# A nanobody against a bacterial transcriptional regulator

Look first at a tyrosine on one of the target's helices, its ring available for packing and its hydroxyl for hydrogen bonding, with a glutamate just beyond it. The target is a transcriptional regulator from the Bacteroidota/Chlorobiota group, or possibly one domain of it. All structures and binding outcomes here are computed, and none has experimental support.

Target: MKRLDAHELQKATRRAWDEFSGTQQELADLLELDRSVISRAIRSAGRKHAAVQARVISYVREVPVERRSTYMGRQVSHEWIIDP

Starting nanobody: QVQLQESGGGLVQAGGSLRLSCAASGRISSNYRMGWFRQAPGKEREFVAAIRRTVKSPKYVDSVKGRFTISRDNSKNTVYLEMNSLKPEDTAVYYCGAQEIIIISLRKIIEVAYWGQGTQVTVSS

Co-folded model of the target and the binder:
Amino acid sequence: MKRLDAHELQKATRRAWDEFSGTQQELADLLELDRSVISRAIRSAGRKHAAVQARVISYVREVPVERRSTYMGRQVSHEWIIDP
Amino acid sequence: QVQLQESGGGLVQAGGSLRLSCAASGRISSNYRMGWFRQAPGKEREFVAAIRRTVKSPKYVDSVKGRFTISRDNSKNTVYLEMNSLKPEDTAVYYCGAQEIIIISLRKIIEVAYWGQGTQVTVSS
Repeated sequence: MKRLDAHELQKATRRAWDEFSGTQQELADLLELDRSVISRAIRSAGRKHAAVQARVISYVREVPVERRSTYMGRQVSHEWIIDP
Repeated sequence: QVQLQESGGGLVQAGGSLRLSCAASGRISSNYRMGWFRQAPGKEREFVAAIRRTVKSPKYVDSVKGRFTISRDNSKNTVYLEMNSLKPEDTAVYYCGAQEIIIISLRKIIEVAYWGQGTQVTVSS
């Protein structure tokens, strides 16, 4: 299993978006999200976008996307696994 | 509720072709994955092909790639399976299935299918 960082998750989101056969508004409606949230999730990396990115990938590819968190004292880091 | 009606099965010689059709009731949303499964005597039902309205690429089991083509007529709520270069190993009852795609966060994507009655495909040598 490959662990993805936030940049790799964004790129996977872009690939899933390229497979979608509708508009951003249609995908937003299907996922019950604002279109602007979808637009940002496709274009931008970052933890604040990761939940939406996981949902886009999961919808298009029909696989779960899991977040794995590692705690280092007071700090936390996140990685994602597509189809674990 | 979704109701599925299959047609197009039959007896064909190896190397031949058949086209299966699956008409769905008018209550199918864009969230359904439509597909074909098959079951040979004494074996478990296996996935053959699937298509979604909102995703460009259909999916196939490896053993039928290049020989079978799944397609959808969105205006008729009908899914087709064009089967070419048929082999005796393709002999089975073919079932049309509809699976609701449920987007549950990061855990579950596909749930509960509706099934048709099945149509027999027999490929003789």

Numbering is sequential along each chain and follows no antibody scheme. That tyrosine is target Y59, and the glutamate is target E62. Binder R33, in CDR1, and R52, in CDR2, form salt bridges with E62. More of CDR2 runs along target D18 to S21, while CDR3 adds hydrophobic contacts.

Each variant is made from the best design so far, the reference, and compared with it. Mutations always refer to the binder and carry forward only when a variant becomes the reference.

## T54I

How does T54I stack up against the reference?

Prediction: Behind it. Binder T54 rests against target F20 and hydrogen bonds with target S21 and Y59. Isoleucine keeps the branching but lacks the hydroxyl, and the complex can no longer be modelled reliably. Losing that polar group may be the reason.

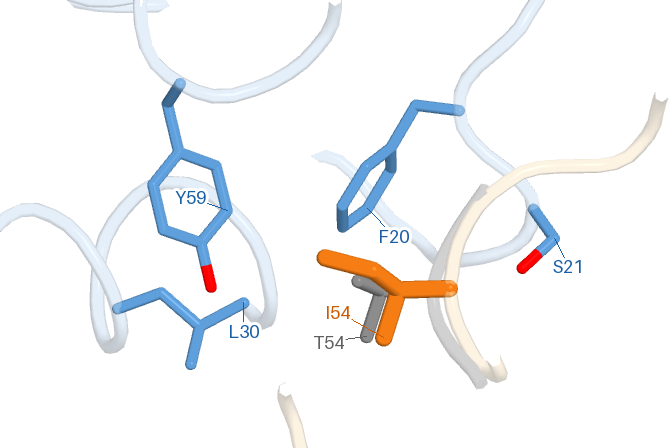
T54I near target F20, S21 and Y59, with the old side chain gray, the new one orange and target residues blue. Each close-up shows one of several predicted models, with close polar atoms joined by dashes; the text goes by what most predictions agree on, which may be fewer bonds.

## V55L

Would V55L help or hurt the interaction?

Prediction: Hurt. Binder V55, in CDR2, sits against target V60. Leucine is also hydrophobic, yet leaves the binder's placement uncertain, perhaps because it is too long for this spot.

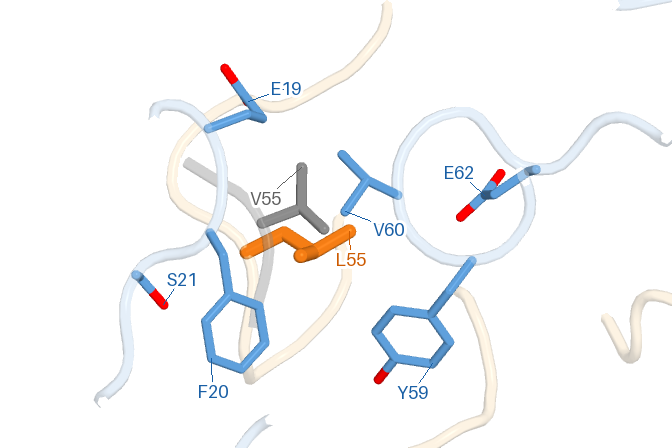
V55L near target F20, Y59 and V60.

## I103T/S105G

How does I103T/S105G alter the interaction?

Prediction: It enhances it. In CDR3, I103 leans on target Y59, whereas threonine only grazes target S58 and Y59. Neither serine nor glycine at binder 105 makes a lasting contact. The contacts do not explain the gain, and neither mutation can be credited alone. This variant becomes the reference.

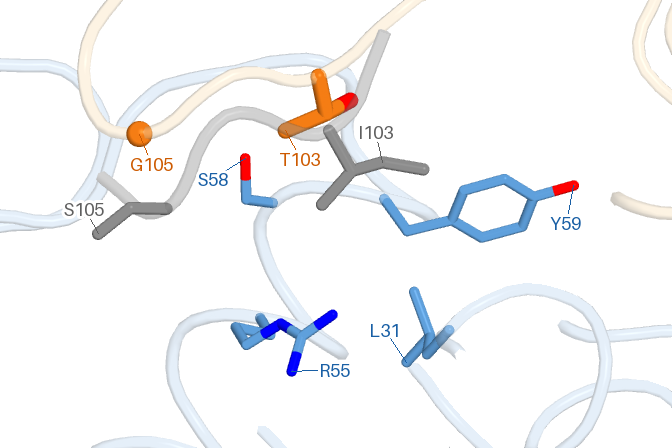
I103T/S105G near target R55, S58 and Y59.

## R33Y/K108R

Does R33Y/K108R give the target a stronger partner?

Prediction: No, a weaker one. Binder Y33 touches and hydrogen bonds to target E62, but cannot replace arginine's salt bridge. In CDR3, R108 still touches E62 but lacks lysine's hydrogen bond to its backbone. Binder K59 also loses its bond to the backbone of target R61. Any of these losses could contribute.

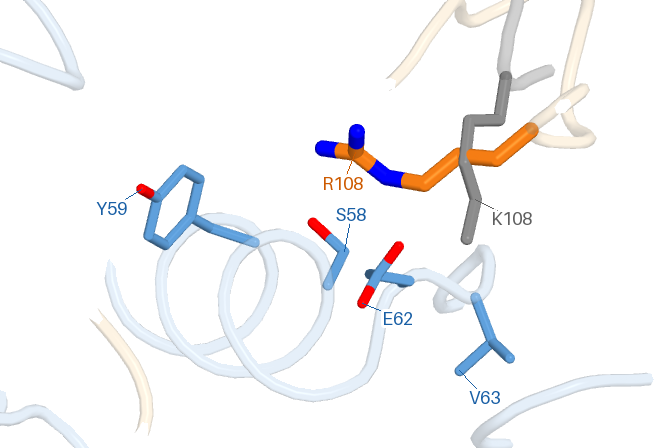
K108R near target Y59, E62 and V63.

## T54N

Where does T54N stand against the reference?

Prediction: Ahead of it. Like threonine, binder N54 lies against target F20, bonds to target S21 through its backbone and hydrogen bonds to target Y59. The amide may offer better geometry, though the unchanged contacts cannot establish that. This is the new reference.

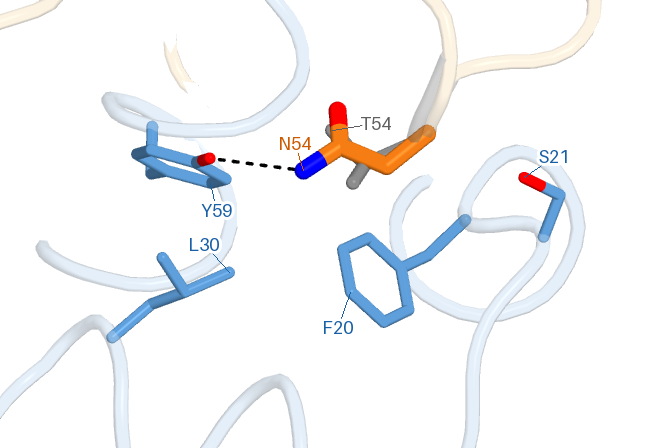
T54N near target F20, S21 and Y59.

## K56L/S57L/L106I

Would K56L/S57L/L106I help or hurt?

Prediction: Hurt, considerably. Binder L56 keeps the backbone pairing with target E19 and contact with E19 and S21, but lacks lysine's bond to the backbone of target D18. Binder L57 loses serine's bonds to E19. At binder 106, faint contact with the target helix fades, although binder T103 settles against target Y59. Leucine side chains cannot hydrogen bond, which plausibly suits this acidic patch poorly.

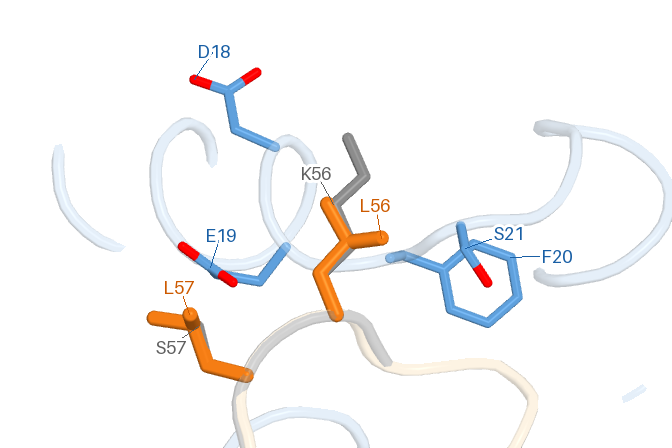
K56L/S57L near target D18, E19 and S21.

## N54I

What does N54I do to the interaction?

Prediction: It diminishes it sharply. Asparagine's contacts with target F20, S21 and Y59 give way to a complex with no dependable arrangement. As with T54I, a branched side chain without a polar group appears unsuitable here.

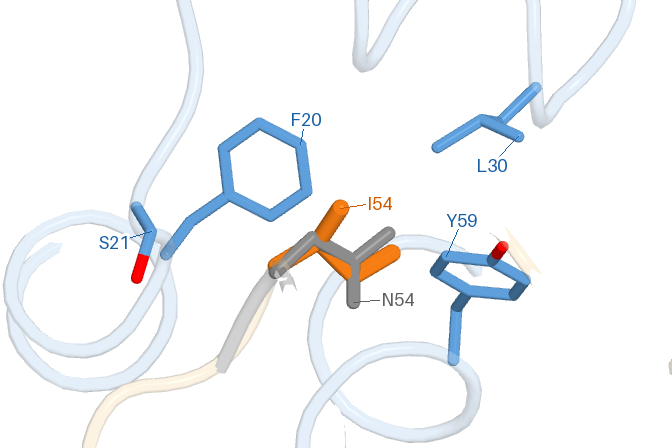
N54I near target F20, S21 and Y59.

## R52G/K56F/I101K

Is R52G/K56F/I101K a stronger partner for the target?

Prediction: No, a far weaker one. Glycine removes the arginine that pairs with target E62 and bonds to the backbone of target Y59 and V60. Phenylalanine cannot make lysine's bond to target D18, and binder 101 puts a charge where isoleucine lay against Y59 and E62. No trustworthy complex emerges, and the three effects cannot be separated.

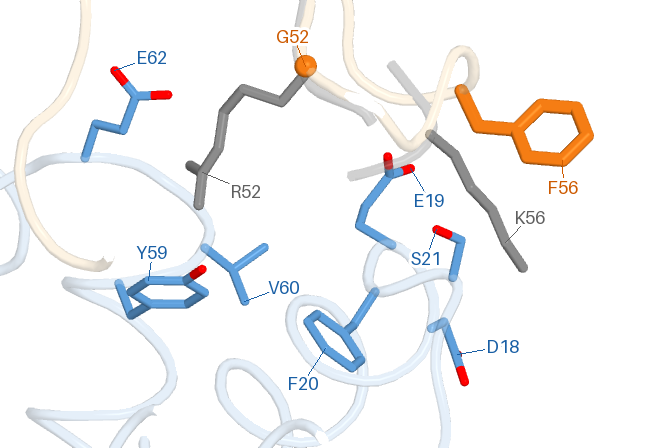
R52G/K56F near target D18, Y59 and E62, with the variant overlaid on the earlier design's pose.

## S30P/R53S/R107Y

How does S30P/R53S/R107Y compare with the reference?

Prediction: It comes out ahead. Binder P30 and Y107 brush target Y59 and P64, respectively, where their predecessors had no stable contact. Binder 53 trades a backbone hydrogen bond to target S21 for a light touch. Proline might stiffen CDR1, but these contacts offer little explanation. All three mutations enter the reference.

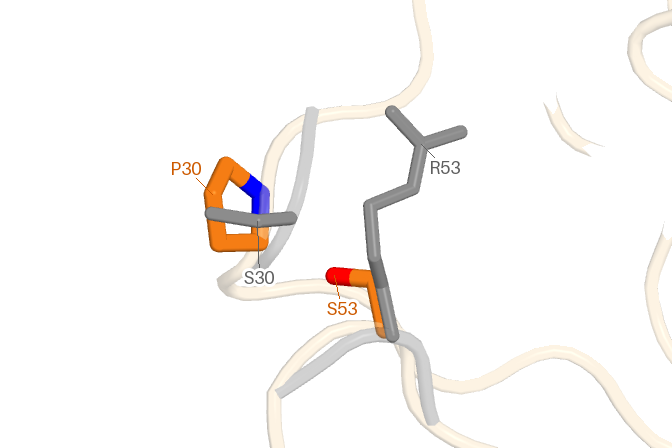
R53S and S30P, with no target residue close enough to be drawn.

## N54T/K56R/L106V

Would N54T/K56R/L106V help or hurt binding?

Prediction: Hurt, badly. Binder T54 keeps asparagine's contacts, R56 adds a bond to the backbone of target F20, and position 106 stays uninvolved. Binder S53 gains a backbone bond to target S21, while binder I101 loses touch with target E62. That loss and the reversal of T54N may contribute, but added hydrogen bonds evidently guarantee nothing.

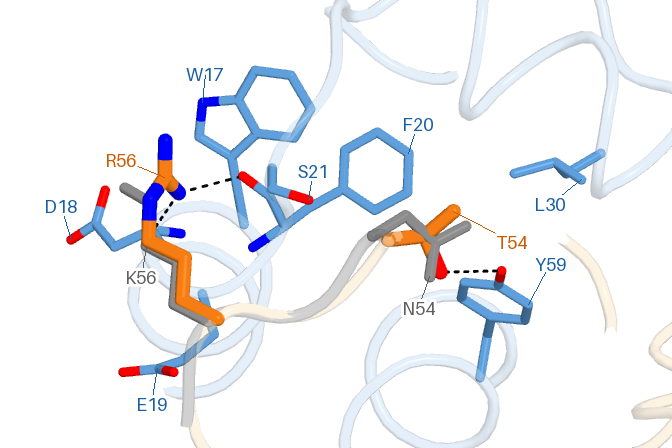
N54T/K56R near target D18, F20 and Y59.

## P30G/N54R

How does P30G/N54R change the interaction?

Prediction: It greatly diminishes it. Binder R54 keeps the contacts with target F20 and S21 and reaches target E26 for a salt bridge, but gives up the bond to target Y59. Binder G30 loses proline's slight contact with Y59, and binder I101 leaves target E62. The new charge pair apparently cannot offset these changes.

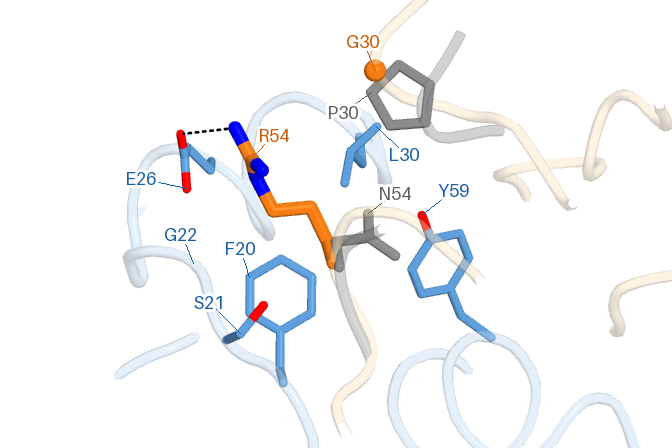
N54R and P30G near target F20, E26 and Y59.

## N54K/Y107N/K108Y

Does the target gain a stronger partner in N54K/Y107N/K108Y?

Prediction: No, a weaker one. Binder K54 likewise swaps the bond to target Y59 for a salt bridge with target E26. Binder N107 remains peripheral, and Y108 meets target E62, which lysine no longer holds in this reference. Binder N31 gains contact with target L30, and binder S53 bonds to target S21. Amid these additions, the missing Y59 bond is a natural suspect.

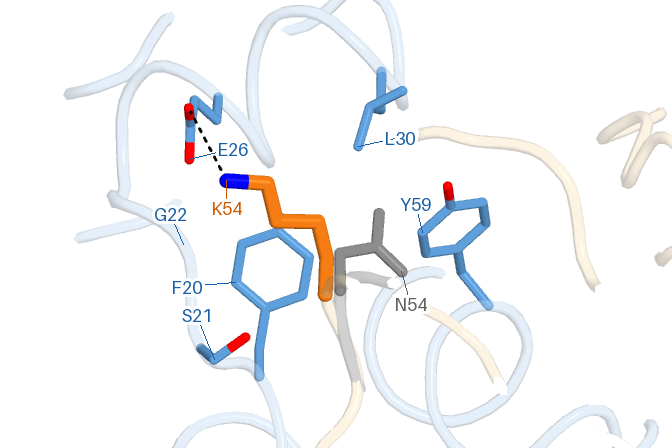
N54K near target F20, E26 and Y59.

## R33L/S57D

How does R33L/S57D measure up?

Prediction: Far behind the reference. Leucine cannot form a salt bridge with target E62, and aspartate puts a negative charge where serine bonds to target E19. Either could explain why the binder finds no reliable position.

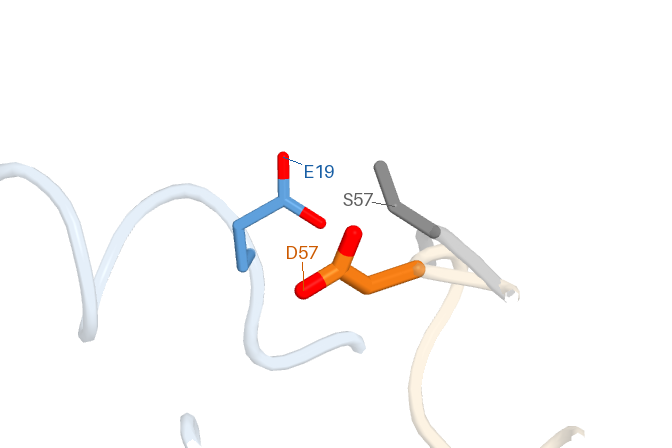
S57D near target E19, with the variant overlaid on the earlier design's pose.

## S57K/G105N

Would S57K/G105N help or hurt?

Prediction: Hurt. Binder K57 keeps the backbone bond to target E19, but its side chain merely rests there, with neither serine's hydrogen bond nor a salt bridge. Binder N105 loses glycine's faint contact with target R55. Either change may be responsible.

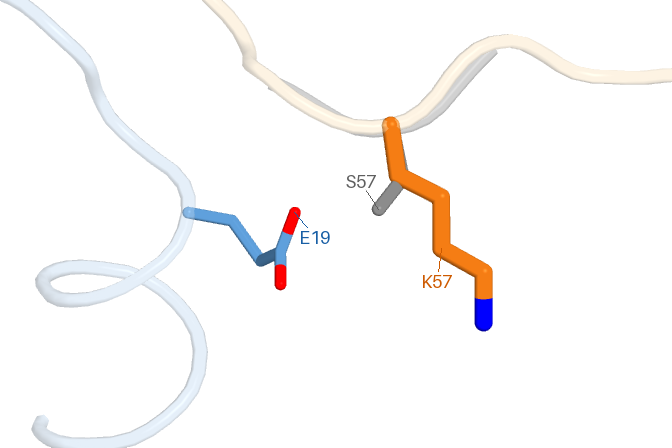
S57K near target E19.

## G105K

How does G105K affect the interaction?

Prediction: It diminishes it. Glycine skims target R55, whereas lysine finds no lasting partner. Its bulk might disturb CDR3, or its charge might be unwelcome near that arginine, but the contacts settle neither idea.

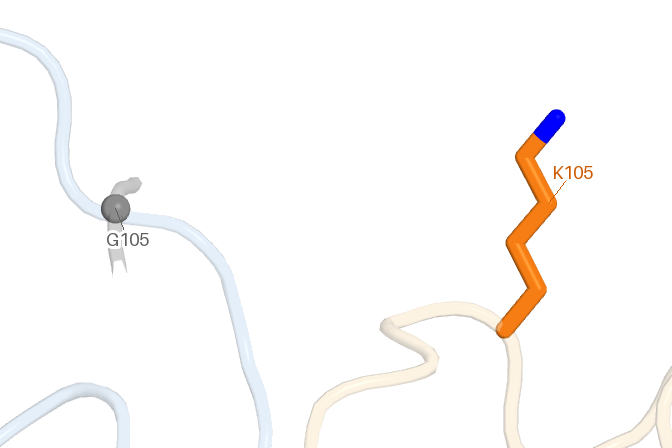
G105K, with the old binder overlaid on the new pose and no target residue close enough to be drawn.

## S57Y/L106E

Does S57Y/L106E make a stronger partner?

Prediction: No, a much weaker one, whose placement is uncertain. Tyrosine has a hydroxyl, but probably holds it too far out to reproduce serine's bond to target E19. Binder L106 has no persistent target contact to lose, though glutamate there could affect CDR3.

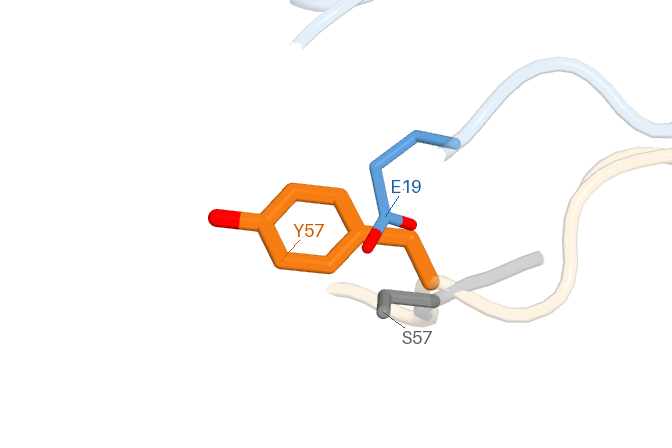
S57Y near target E19, with the variant overlaid on the earlier design's pose.

## R33Y/N54M

Where does R33Y/N54M fall relative to the reference?

Prediction: Far behind it. Binder Y33 again replaces the salt bridge to target E62 with a hydrogen bond. Binder M54 touches target F20 and E26 but loses the bond to target Y59. The binder shifts, and its K59 releases the backbone of target R61. Weakening both polar anchors together may explain the drop.

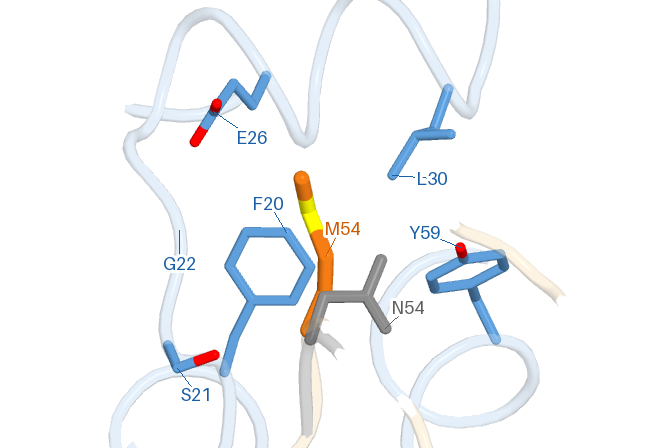
N54M near target F20, E26 and Y59.

## G105A

Would G105A help or hurt the interaction?

Prediction: Neither, really. Binder A105 lies against target E62 and V63, in place of glycine's slight contact with target R55. A methyl group seems tolerable but brings no clear advantage, so the reference keeps glycine.

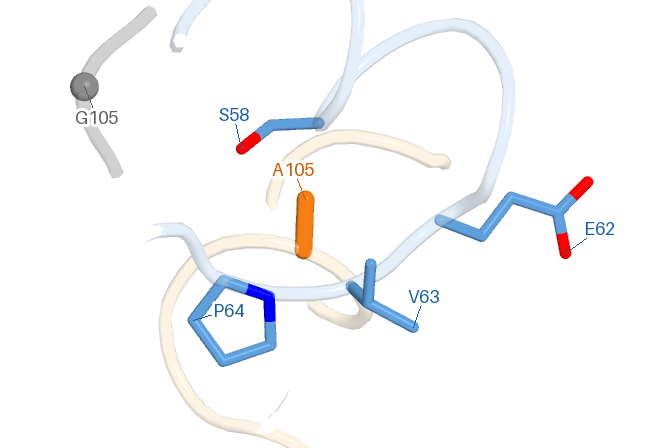
G105A near target E62 and V63, with the old binder overlaid on the new pose.

## The resulting design

The best design carries S30P/R53S/T54N/I103T/S105G/R107Y. It is predicted to bind far better than the start, with a confidently modelled interface. Here binder T103 touches target Y59 and hydrogen bonds to the backbone of target L30 and, through its own backbone, to target R55.

Final nanobody: QVQLQESGGGLVQAGGSLRLSCAASGRISPNYRMGWFRQAPGKEREFVAAIRSNVKSPKYVDSVKGRFTISRDNSKNTVYLEMNSLKPEDTAVYYCGAQEIITIGLYKIIEVAYWGQGTQVTVSS

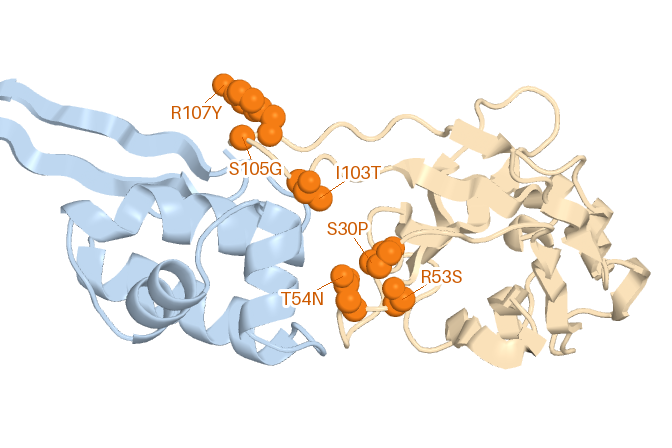
The whole final complex, with the target pale blue, the binder pale orange and side chains that differ from the start as orange spheres.

## What does this target want?

Around target E62, the predictions favor positive charge: binder R33 and R52 form salt bridges, and binder K59 bonds to the neighboring backbone. Target Y59 is best served by packing from binder I101 and T103 and a hydrogen bond from a compact polar residue at binder 54, preferably asparagine.

Along target D18 to S21, the predictions favor backbone pairing with CDR2, supported by binder K56 and S57. They also favor valine at binder 55, against target V60, and glycine or alanine at binder 105.

They argue against isoleucine at binder 54, leucine at 55 and lysine at 105, each tested alone. Less certainly, because these changes come in combinations, they discourage replacing binder R33, R52, K56 or S57, or extending binder 54 toward target E26 at the expense of its bond to target Y59.